Designing a minibinder against a parallel beta-helix repeat-containing protein

This site on a parallel beta-helix repeat-containing protein from Gammaproteobacteria sets lysines and arginines among aromatic rings and polar amides. A binder has to cover the rings while compensating the charged and polar groups for the water it displaces. All structures and binding effects here come from computation and have yet to be checked by experiment.

Target sequence: MIGIGNPQANIHLCLQHRPPVEPYPTLQSVHYLQAGELTELVSQCSNNWRKVFNCYAKLLFELDALGFARWQDYRDDHLLQLGCQHSVLFAPAPLVFNPDPDCVYIIAGKTYAATLALPELEWLSPSFAINHTYKIIVSPYFDYRQLTNEKTLQLAGLIRQLC

Starting binder: SIKEIIAKLITKLAILVKRLEEAGSSVDLSALKKVLEKAKNGEEYTEEADEAYDVLMEAEGGENGELVTATDNVLQKIMQLEAELEEAAAQ

Predicted structure:
């Protein structure tokens, strides 16, 4: 597994591409973000990574705010940091082919999902598909135009159904 | 039509921006005003919409929170519908 956050998480966001800034292109494992690392990462990348992390923070905050007053505080102080129960996993995604039954896997984007040998999916809408046995959700890509606030609430509902 | 829905949402966005100004909000409205100007002129506003949405999202849960949330939801719906139009045109 290659990614960010908790390698023993119960929620995994699966993304095809990595941030194009070190150490992410050469990353060999899953490791937590350090305090301030997210801000630095986003400042060095195109705006698409800011959108990914903002969308993910809003989703996770909706699922469990953990006592944070605002989703921005959750993002800055908790997202993918030590003590979290979530991760981002990058390609290659061998866990998607042999998923842990105790974990939910969110495959961000139909295009990425189509490159994977996923088990049979039930399409709930043009935006969302699910496999209940392996706890896999195919969602829109994590950007403001595709994963709208309304769809974020829908995705949170699907995750709750699988947990 | 999708274009007619977008035009109505642009009008609603203009009303919400005016309400934020009248409330004396500390939110930077410059990107939102550029979106409104470009939409009026039939110009592309994708980058300005993303910038405007980032500003609104950072302001959520703070000063004028309900008005900020209403504004970012309208903007996001415009962004979604513009992306759908673009996708349909590519097919």
């Amino acid at each position: 597994m290659i990614g960010i956050g908790n390698p023993q998480a119960n929620i995994h966001l699966c993304l095809q591409h990595r941030p194009p800034v070190e150490p992410y292109p050469t990353l060999q494992s899953v490791h937590y973000l350090q305090a301030g690392e997210l801000t630095e990462l986003v400042s060095q990348c195109s705006n698409n990574w800011r959108k990914v992390f903002n969308c993910y923070a809003k989703l996770l905050f909706e699922l469990d705010a953990l006592g944070f007053a605002r989703w921005q505080d959750y993002r800055d102080d908790h997202l993918l940091q030590l003590g979290c129960q979530h991760s981002v996993l990058f390609a290659p995604a061998p866990l998607v082919f042999n998923p842990d039954p105790d974990c939910v896997y969110i495959i961000a984007g139909k295009t990425y999902a189509a490159t994977l040998a996923l088990p049979e999916l039930e399409w709930l809408s043009p935006s969302f598909a699910i496999n209940h046995t392996y706890k896999i959700i195919v969602s829109p890509y994590f950007d403001y135009r595709q994963l709208t606030n309304e769809k974020t609430l829908q995705l949170a509902g699907l995750i709750r159904q699988l947990c | 039509s999708i274009k007619e829905i977008i035009a109505k949402l642009i009008t609603k966005l203009a009303i919400l921006v005016k309400r934020l100004e009248e409330a004396g909000s500390s939110v930077d409205l410059s990107a939102l005003k550029k979106v409104l100007e470009k939409a009026k002129n039939g110009e592309e506003y994708t980058e300005e919409a993303d910038e405007a949405y980032d500003v609104l999202m950072e302001a959520e849960g703070g000063e004028n929170g309900e008005l900020v949330t209403a504004t970012d939801n309208v903007l996001q719906k415009i962004m979604q519908l513009e992306a759908e139009l673009e996708e349909a045109a590519a097919q």

The binder presents its third and fourth helices and the loop between them. Its Asp50 forms salt bridges with target Lys51 and Arg145, its Glu58 with target Arg75, and its Glu60 with target Lys58. Binder Tyr53, Met57 and Met79 lie against target Tyr144. Every mutation below is in the binder, and each mutant is built from and compared with the best design so far.

Mutant 1. With aspartate in place of Thr46, proline in place of Asp50, arginine in place of Asp54 and aspartate in place of Glu60, predicted affinity decreases sharply. No reliable complex emerges. Proline probably disturbs the third helix while removing an acid, arginine would face target Arg50, and the shorter loop acid may not reach target Lys58.

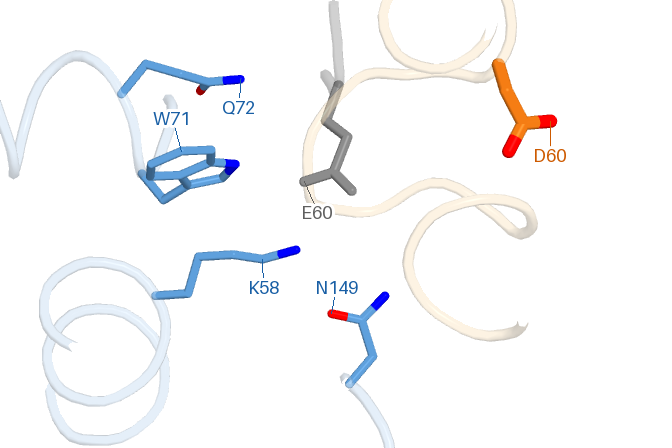
Aspartate in place of Glu60, overlaid on the earlier pose, with the old side chain gray, the new one orange and target Lys58, Trp71, Gln72 and Asn149 blue. The close-ups each come from a single predicted structure, whose polar contacts are dashed; the text counts only contacts that most of the models share.

Mutant 2. Asparagine in place of Thr46, aspartate in place of Gly65, serine in place of Gln80 and threonine in place of Ala83 make a better predicted binder. Asn46 keeps the backbone hydrogen bond to target Arg145 and adds packing and another hydrogen bond. Ser80 bonds to that arginine's backbone, where glutamine only grazed the target. Thr83 loosens contact with the arginine, and Asp65 has no steady partner. The added bonds may explain the gain, though no mutation is isolated. All four carry forward.

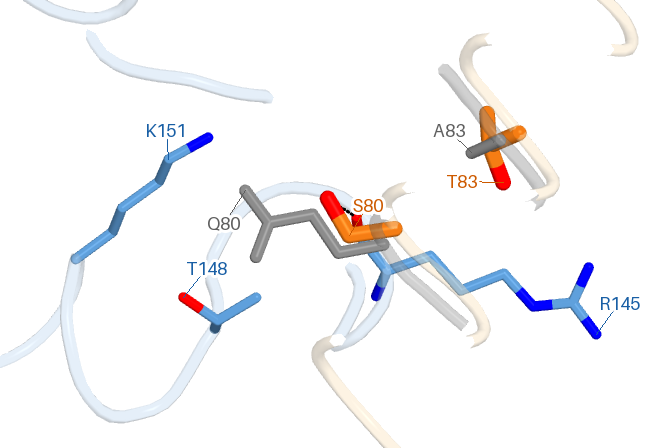
Serine in place of Gln80 and threonine in place of Ala83, beside target Arg145, Thr148 and Lys151.

Mutant 3. Methionine in place of Tyr53, asparagine in place of Asp72, valine in place of Ile78 and lysine in place of Ser80 are predicted to weaken binding. Met53 still covers target Tyr144 but loses the hydrogen bond to target Asn54. On the fourth helix, Asn72 gives up a salt bridge to target Lys58, Val78 has no steady contact, and Lys80 approaches target Lys151, which may repel it.

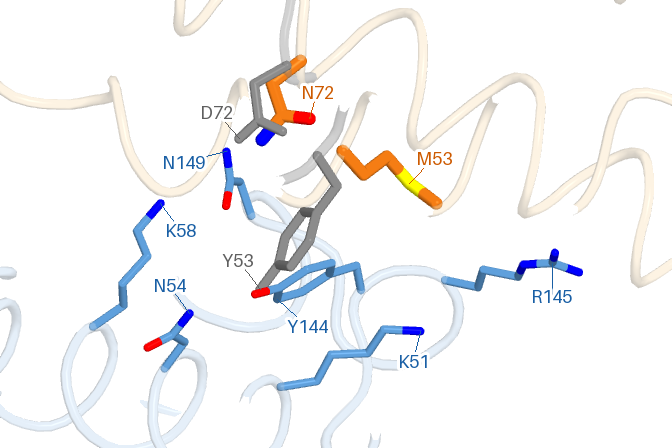
Methionine in place of Tyr53 and asparagine in place of Asp72, near target Asn54, Lys58, Tyr144 and Asn149.

Mutant 4. Carrying leucine in place of both Met57 and Gly62, phenylalanine in place of Met79 and aspartate in place of Ser80, this mutant is predicted to bind far more weakly. The new hydrophobic residues keep or extend packing, so their contacts do not explain the drop. Asp80 loses serine's bond to target Arg145 and sits near target Glu150, a possible source of repulsion.

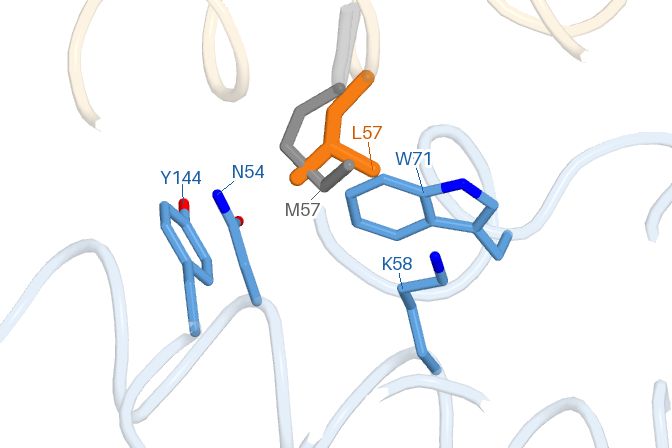
Leucine in place of Met57, among target Asn54, Lys58, Trp71 and Tyr144.

Mutant 5. Phenylalanine in place of Asp50, alanine in place of Tyr53, tyrosine in place of Gly61 and glutamine in place of Ser80 give a much poorer predicted binder. Its placement is uncertain. Phenylalanine cannot replace the salt bridges to target Lys51 and Arg145, and alanine probably leaves target Tyr144 less covered.

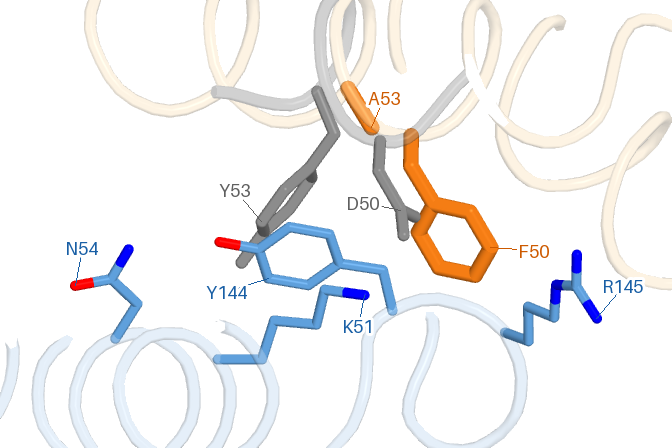
Phenylalanine in place of Asp50 and alanine in place of Tyr53, with target Lys51, Asn54, Tyr144 and Arg145.

Mutant 6. With glutamine in place of Asn46, asparagine in place of Asp50 and valine in place of both Tyr53 and Glu60, predicted affinity decreases greatly. There is no dependable structure to inspect, but a likely cost is removing the two acids that paired with target Lys51, Arg145 and Lys58.

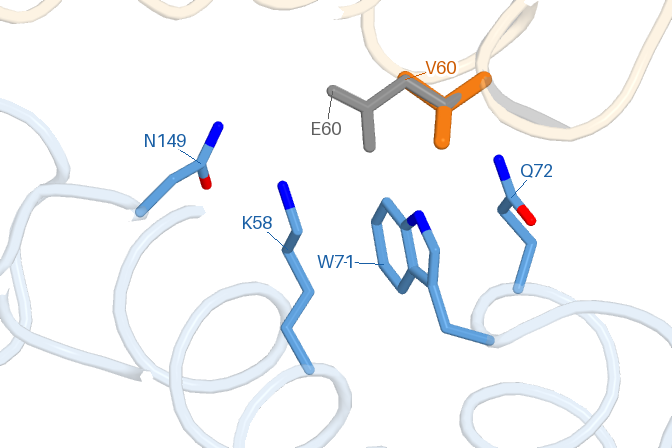
Valine in place of Glu60, overlaid on the earlier pose near target Lys58 and Trp71.

Mutant 7. Glutamine in place of Asp50, tryptophan in place of Tyr53, serine in place of Met57 and aspartate in place of Glu58 are predicted to weaken binding severely. Gln50 hydrogen-bonds to target Lys51 but forfeits both salt bridges, and the shorter Asp58 no longer pairs with target Arg75. Tryptophan packs more broadly than tyrosine did, apparently without making up the difference.

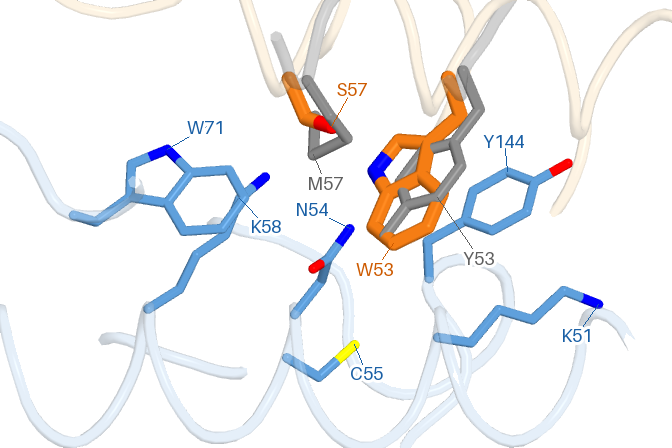
Serine in place of Met57 and tryptophan in place of Tyr53, with target Lys51, Asn54, Trp71 and Tyr144.

Mutant 8. Methionine in place of Tyr53, asparagine in place of Asp72, serine in place of Asn73 and lysine in place of Ser80 yield a far poorer predicted binder. The three mutations shared with mutant 3 behave as before, while Ser73 loses the hydrogen bond to target Asn149. That may deepen the loss, although this mutant also retains Ile78 and sheds contacts at binder Asn46 and Met57.

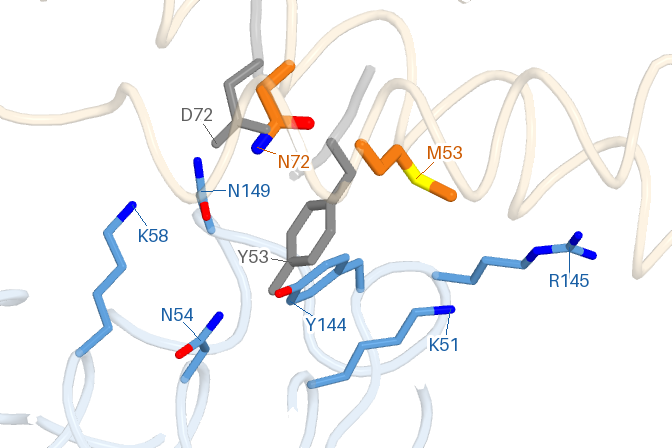
Methionine in place of Tyr53 and asparagine in place of Asp72, with target Lys58, Tyr144 and Asn149.

Mutant 9. With leucine in place of both Ala49 and Asp50, arginine in place of Tyr53 and tyrosine in place of Glu60, the design is predicted to bind much more weakly. Arg53 and Tyr60 both hydrogen-bond to target Asn149, but the salt bridges from binder positions 50 and 60 disappear. The new bonds seem a poor exchange for charge pairing.

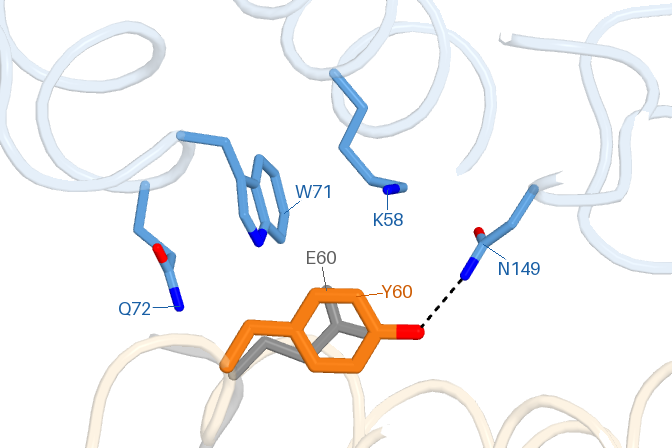
Tyrosine in place of Glu60, beside target Lys58, Trp71, Gln72 and Asn149.

Mutant 10. Leucine in place of Asp54, isoleucine in place of Met79 and glycine in place of both Ala59 and Ser80 decrease predicted affinity steeply. Leu54 touches target Arg50 without the former salt bridge, Gly80 loses the bond to target Arg145, and Ile79 keeps methionine's partners. Two flexible glycines may also destabilize the helices.

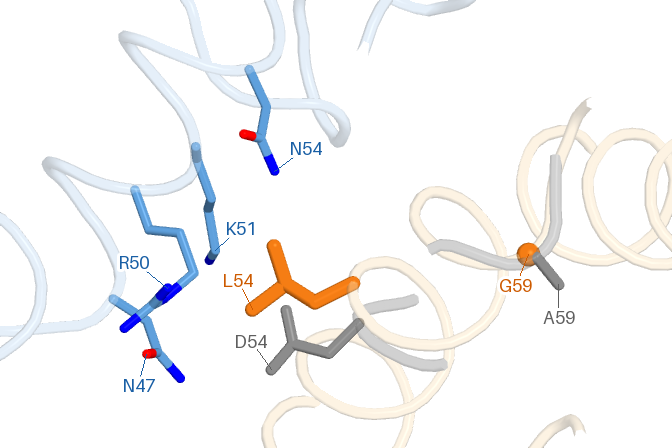
Leucine in place of Asp54 and glycine in place of Ala59, with target Asn47 and Arg50.

Mutant 11. Methionine in place of Asp50, phenylalanine in place of Tyr53, lysine in place of Glu58 and proline in place of Gln76 make a much poorer predicted binder. The complex cannot be modelled reliably. Two acids go, and lysine would confront target Arg75. Proline could bend the fourth helix and cannot reproduce glutamine's hydrogen bonds to target Asn149.

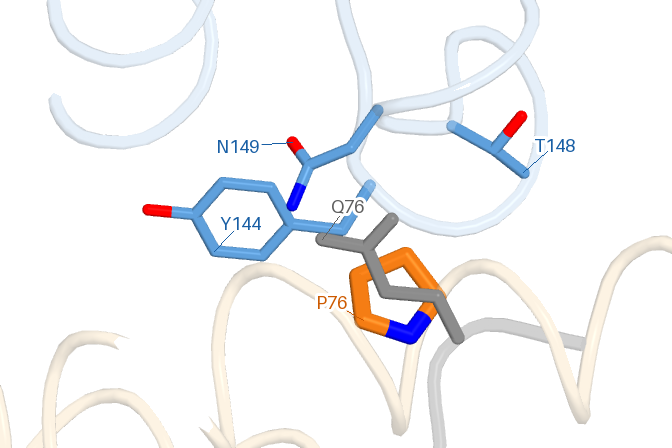
Proline in place of Gln76, with target Tyr144, Thr148 and Asn149.

Mutant 12. Glutamate in place of Asp54, aspartate in place of Glu58 and arginine in place of both Ala59 and Asp72 are predicted to weaken binding greatly. Glu54 preserves the salt bridge to target Arg50, so the damage probably lies elsewhere. Asp58 again misses target Arg75, and Arg72 puts a positive charge beside target Lys58, where an acid had paired.

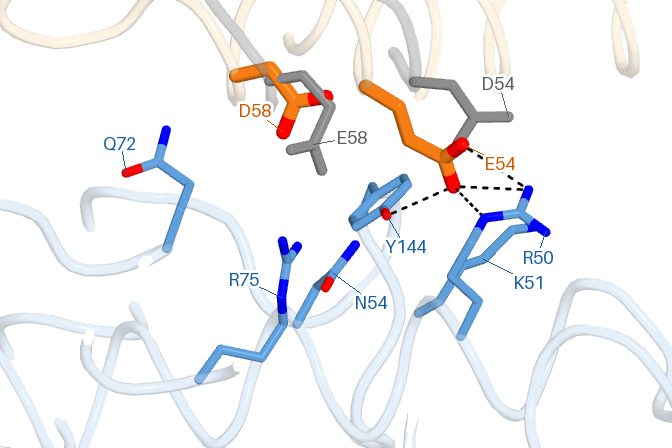
Glutamate in place of Asp54 and aspartate in place of Glu58, near target Arg50, Gln72, Arg75 and Tyr144.

Mutant 13. Given glutamine in place of Asn46, asparagine in place of Asp54, tyrosine in place of Glu60 and alanine in place of Ser80, the binder is predicted to bind far more weakly. Positions 54 and 60 lose their salt bridges to target Arg50 and Lys58. Target Arg145 loses its bonds to binder positions 46 and 80 and even to the unchanged Asp50, suggesting that these contacts support one another.

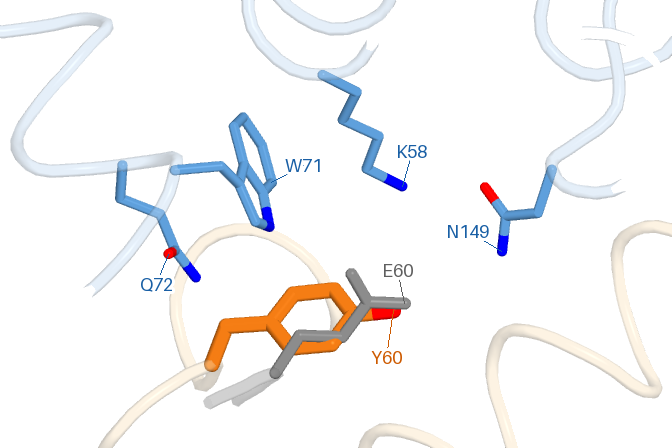
Tyrosine in place of Glu60, with target Lys58, Trp71 and Gln72.

Mutant 14. With tyrosine in place of Asn46, arginine in place of Asp54, glutamine in place of Glu60 and alanine in place of Gly62, predicted affinity decreases sharply. Gln60 hydrogen-bonds to target Lys58 and Trp71 but lacks a charge, and Tyr46 only brushes target Arg145. Salt bridges to target Arg50 and Arg145 also vanish, again pointing to lost charge pairing.

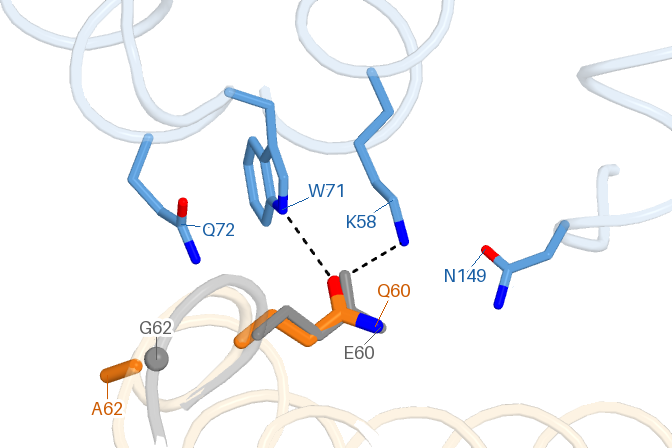
Glutamine in place of Glu60 and alanine in place of Gly62, with target Lys58 and Trp71.

Mutant 15. Methionine in place of Ala49, arginine in place of Tyr53, glutamate in place of Asp54 and proline in place of Ala59 produce a far poorer predicted binder. Without a trustworthy pose, the cause is uncertain. Arginine adds positive charge opposite a basic surface, and proline may distort the helix end between binder Glu58 and Glu60.

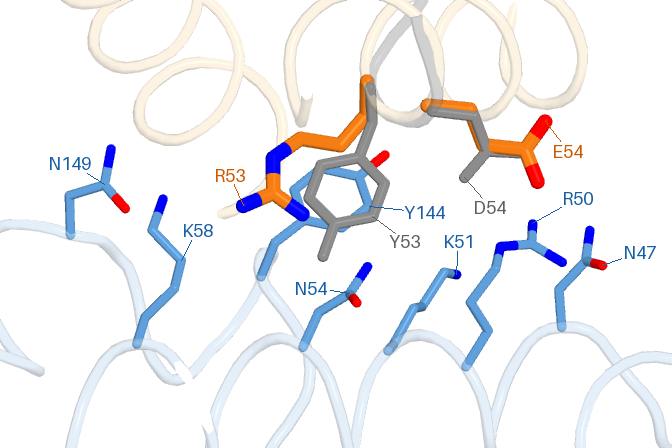
Glutamate in place of Asp54 and arginine in place of Tyr53, overlaid on the earlier pose near target Arg50, Lys51 and Tyr144.

Mutant 16. Glutamine in place of Ala49, alanine in place of Met57 and valine in place of both Glu58 and Ala59 are predicted to weaken binding severely. The binder docks differently, with position 57 leaving target Trp71 and position 58 leaving target Arg70 and Arg75. The original methionine and glutamate may therefore help set its orientation.

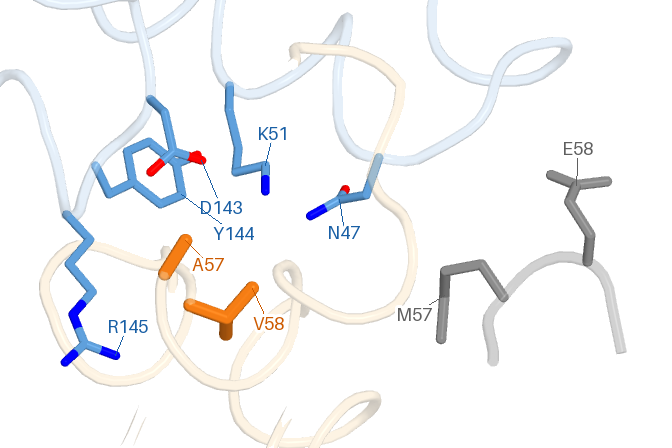
Alanine in place of Met57 and valine in place of Glu58, with the old binder overlaid on the new pose near target Asn47, Lys51 and Tyr144.

Mutant 17. With methionine in place of Tyr53, isoleucine in place of Val55, histidine in place of Asn64 and asparagine in place of Asp72, the design is predicted to bind more tightly. As in mutant 3, Met53 stays against target Tyr144, Asn72 loses its salt bridge, and Glu60 gains a hydrogen bond to target Asn149. Ile55 and His64 make no steady target contact, and Asn46 and Ser80 each lose a bond to target Arg145, so the contacts do not explain the gain. The contrast with mutant 3 could reflect avoiding Lys80 and Val78, or indirect effects of Ile55 and His64. All four mutations are kept.

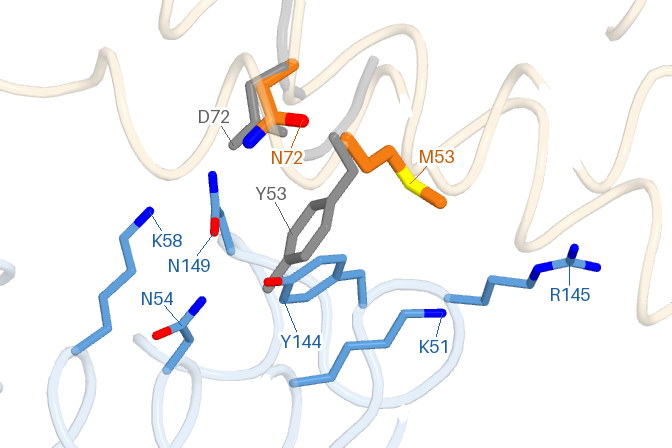
Methionine in place of Tyr53 and asparagine in place of Asp72, beside target Asn54, Lys58, Tyr144 and Asn149.

The best design overall is mutant 17, which includes the mutations of mutant 2 and is a better predicted binder than the start, with a confidently modelled interface.

Final binder: SIKEIIAKLITKLAILVKRLEEAGSSVDLSALKKVLEKAKNGEEYNEEADEAMDILMEAEGGEHDELVTATNNVLQKIMSLETELEEAAAQ

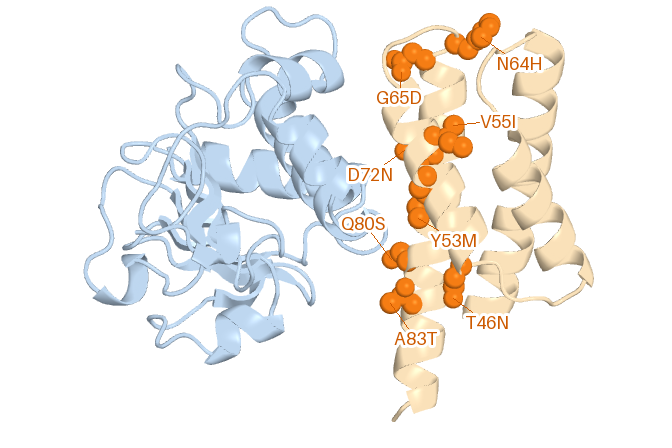
The final complex, with the target pale blue, the binder pale orange and side chains that differ from the start as orange spheres.

The predictions favor a row of binder acids: Asp50 for target Lys51 and Arg145, Asp54 for target Arg50, Glu58 for target Arg75, and Glu60 for target Lys58. Reach appears to matter at position 58, where aspartate loses the salt bridge. Hydrophobic side chains complete this face, with binder Met53 and Met57 covering target Tyr144 and Met57 also meeting target Trp71. On the fourth helix, the amides of Asn73 and Gln76 hydrogen-bond to target Asn149, and Met79 lies along target Arg145.

Because mutations always came in groups, single-position preferences remain inferences. The predictions favor keeping asparagine at binder position 46 and a small, neutral serine at 80, where either charge meets a like charge on the target. They disfavor removing or reversing the four acids, trading salt bridges for bulk, and introducing proline or glycine into the interface helices.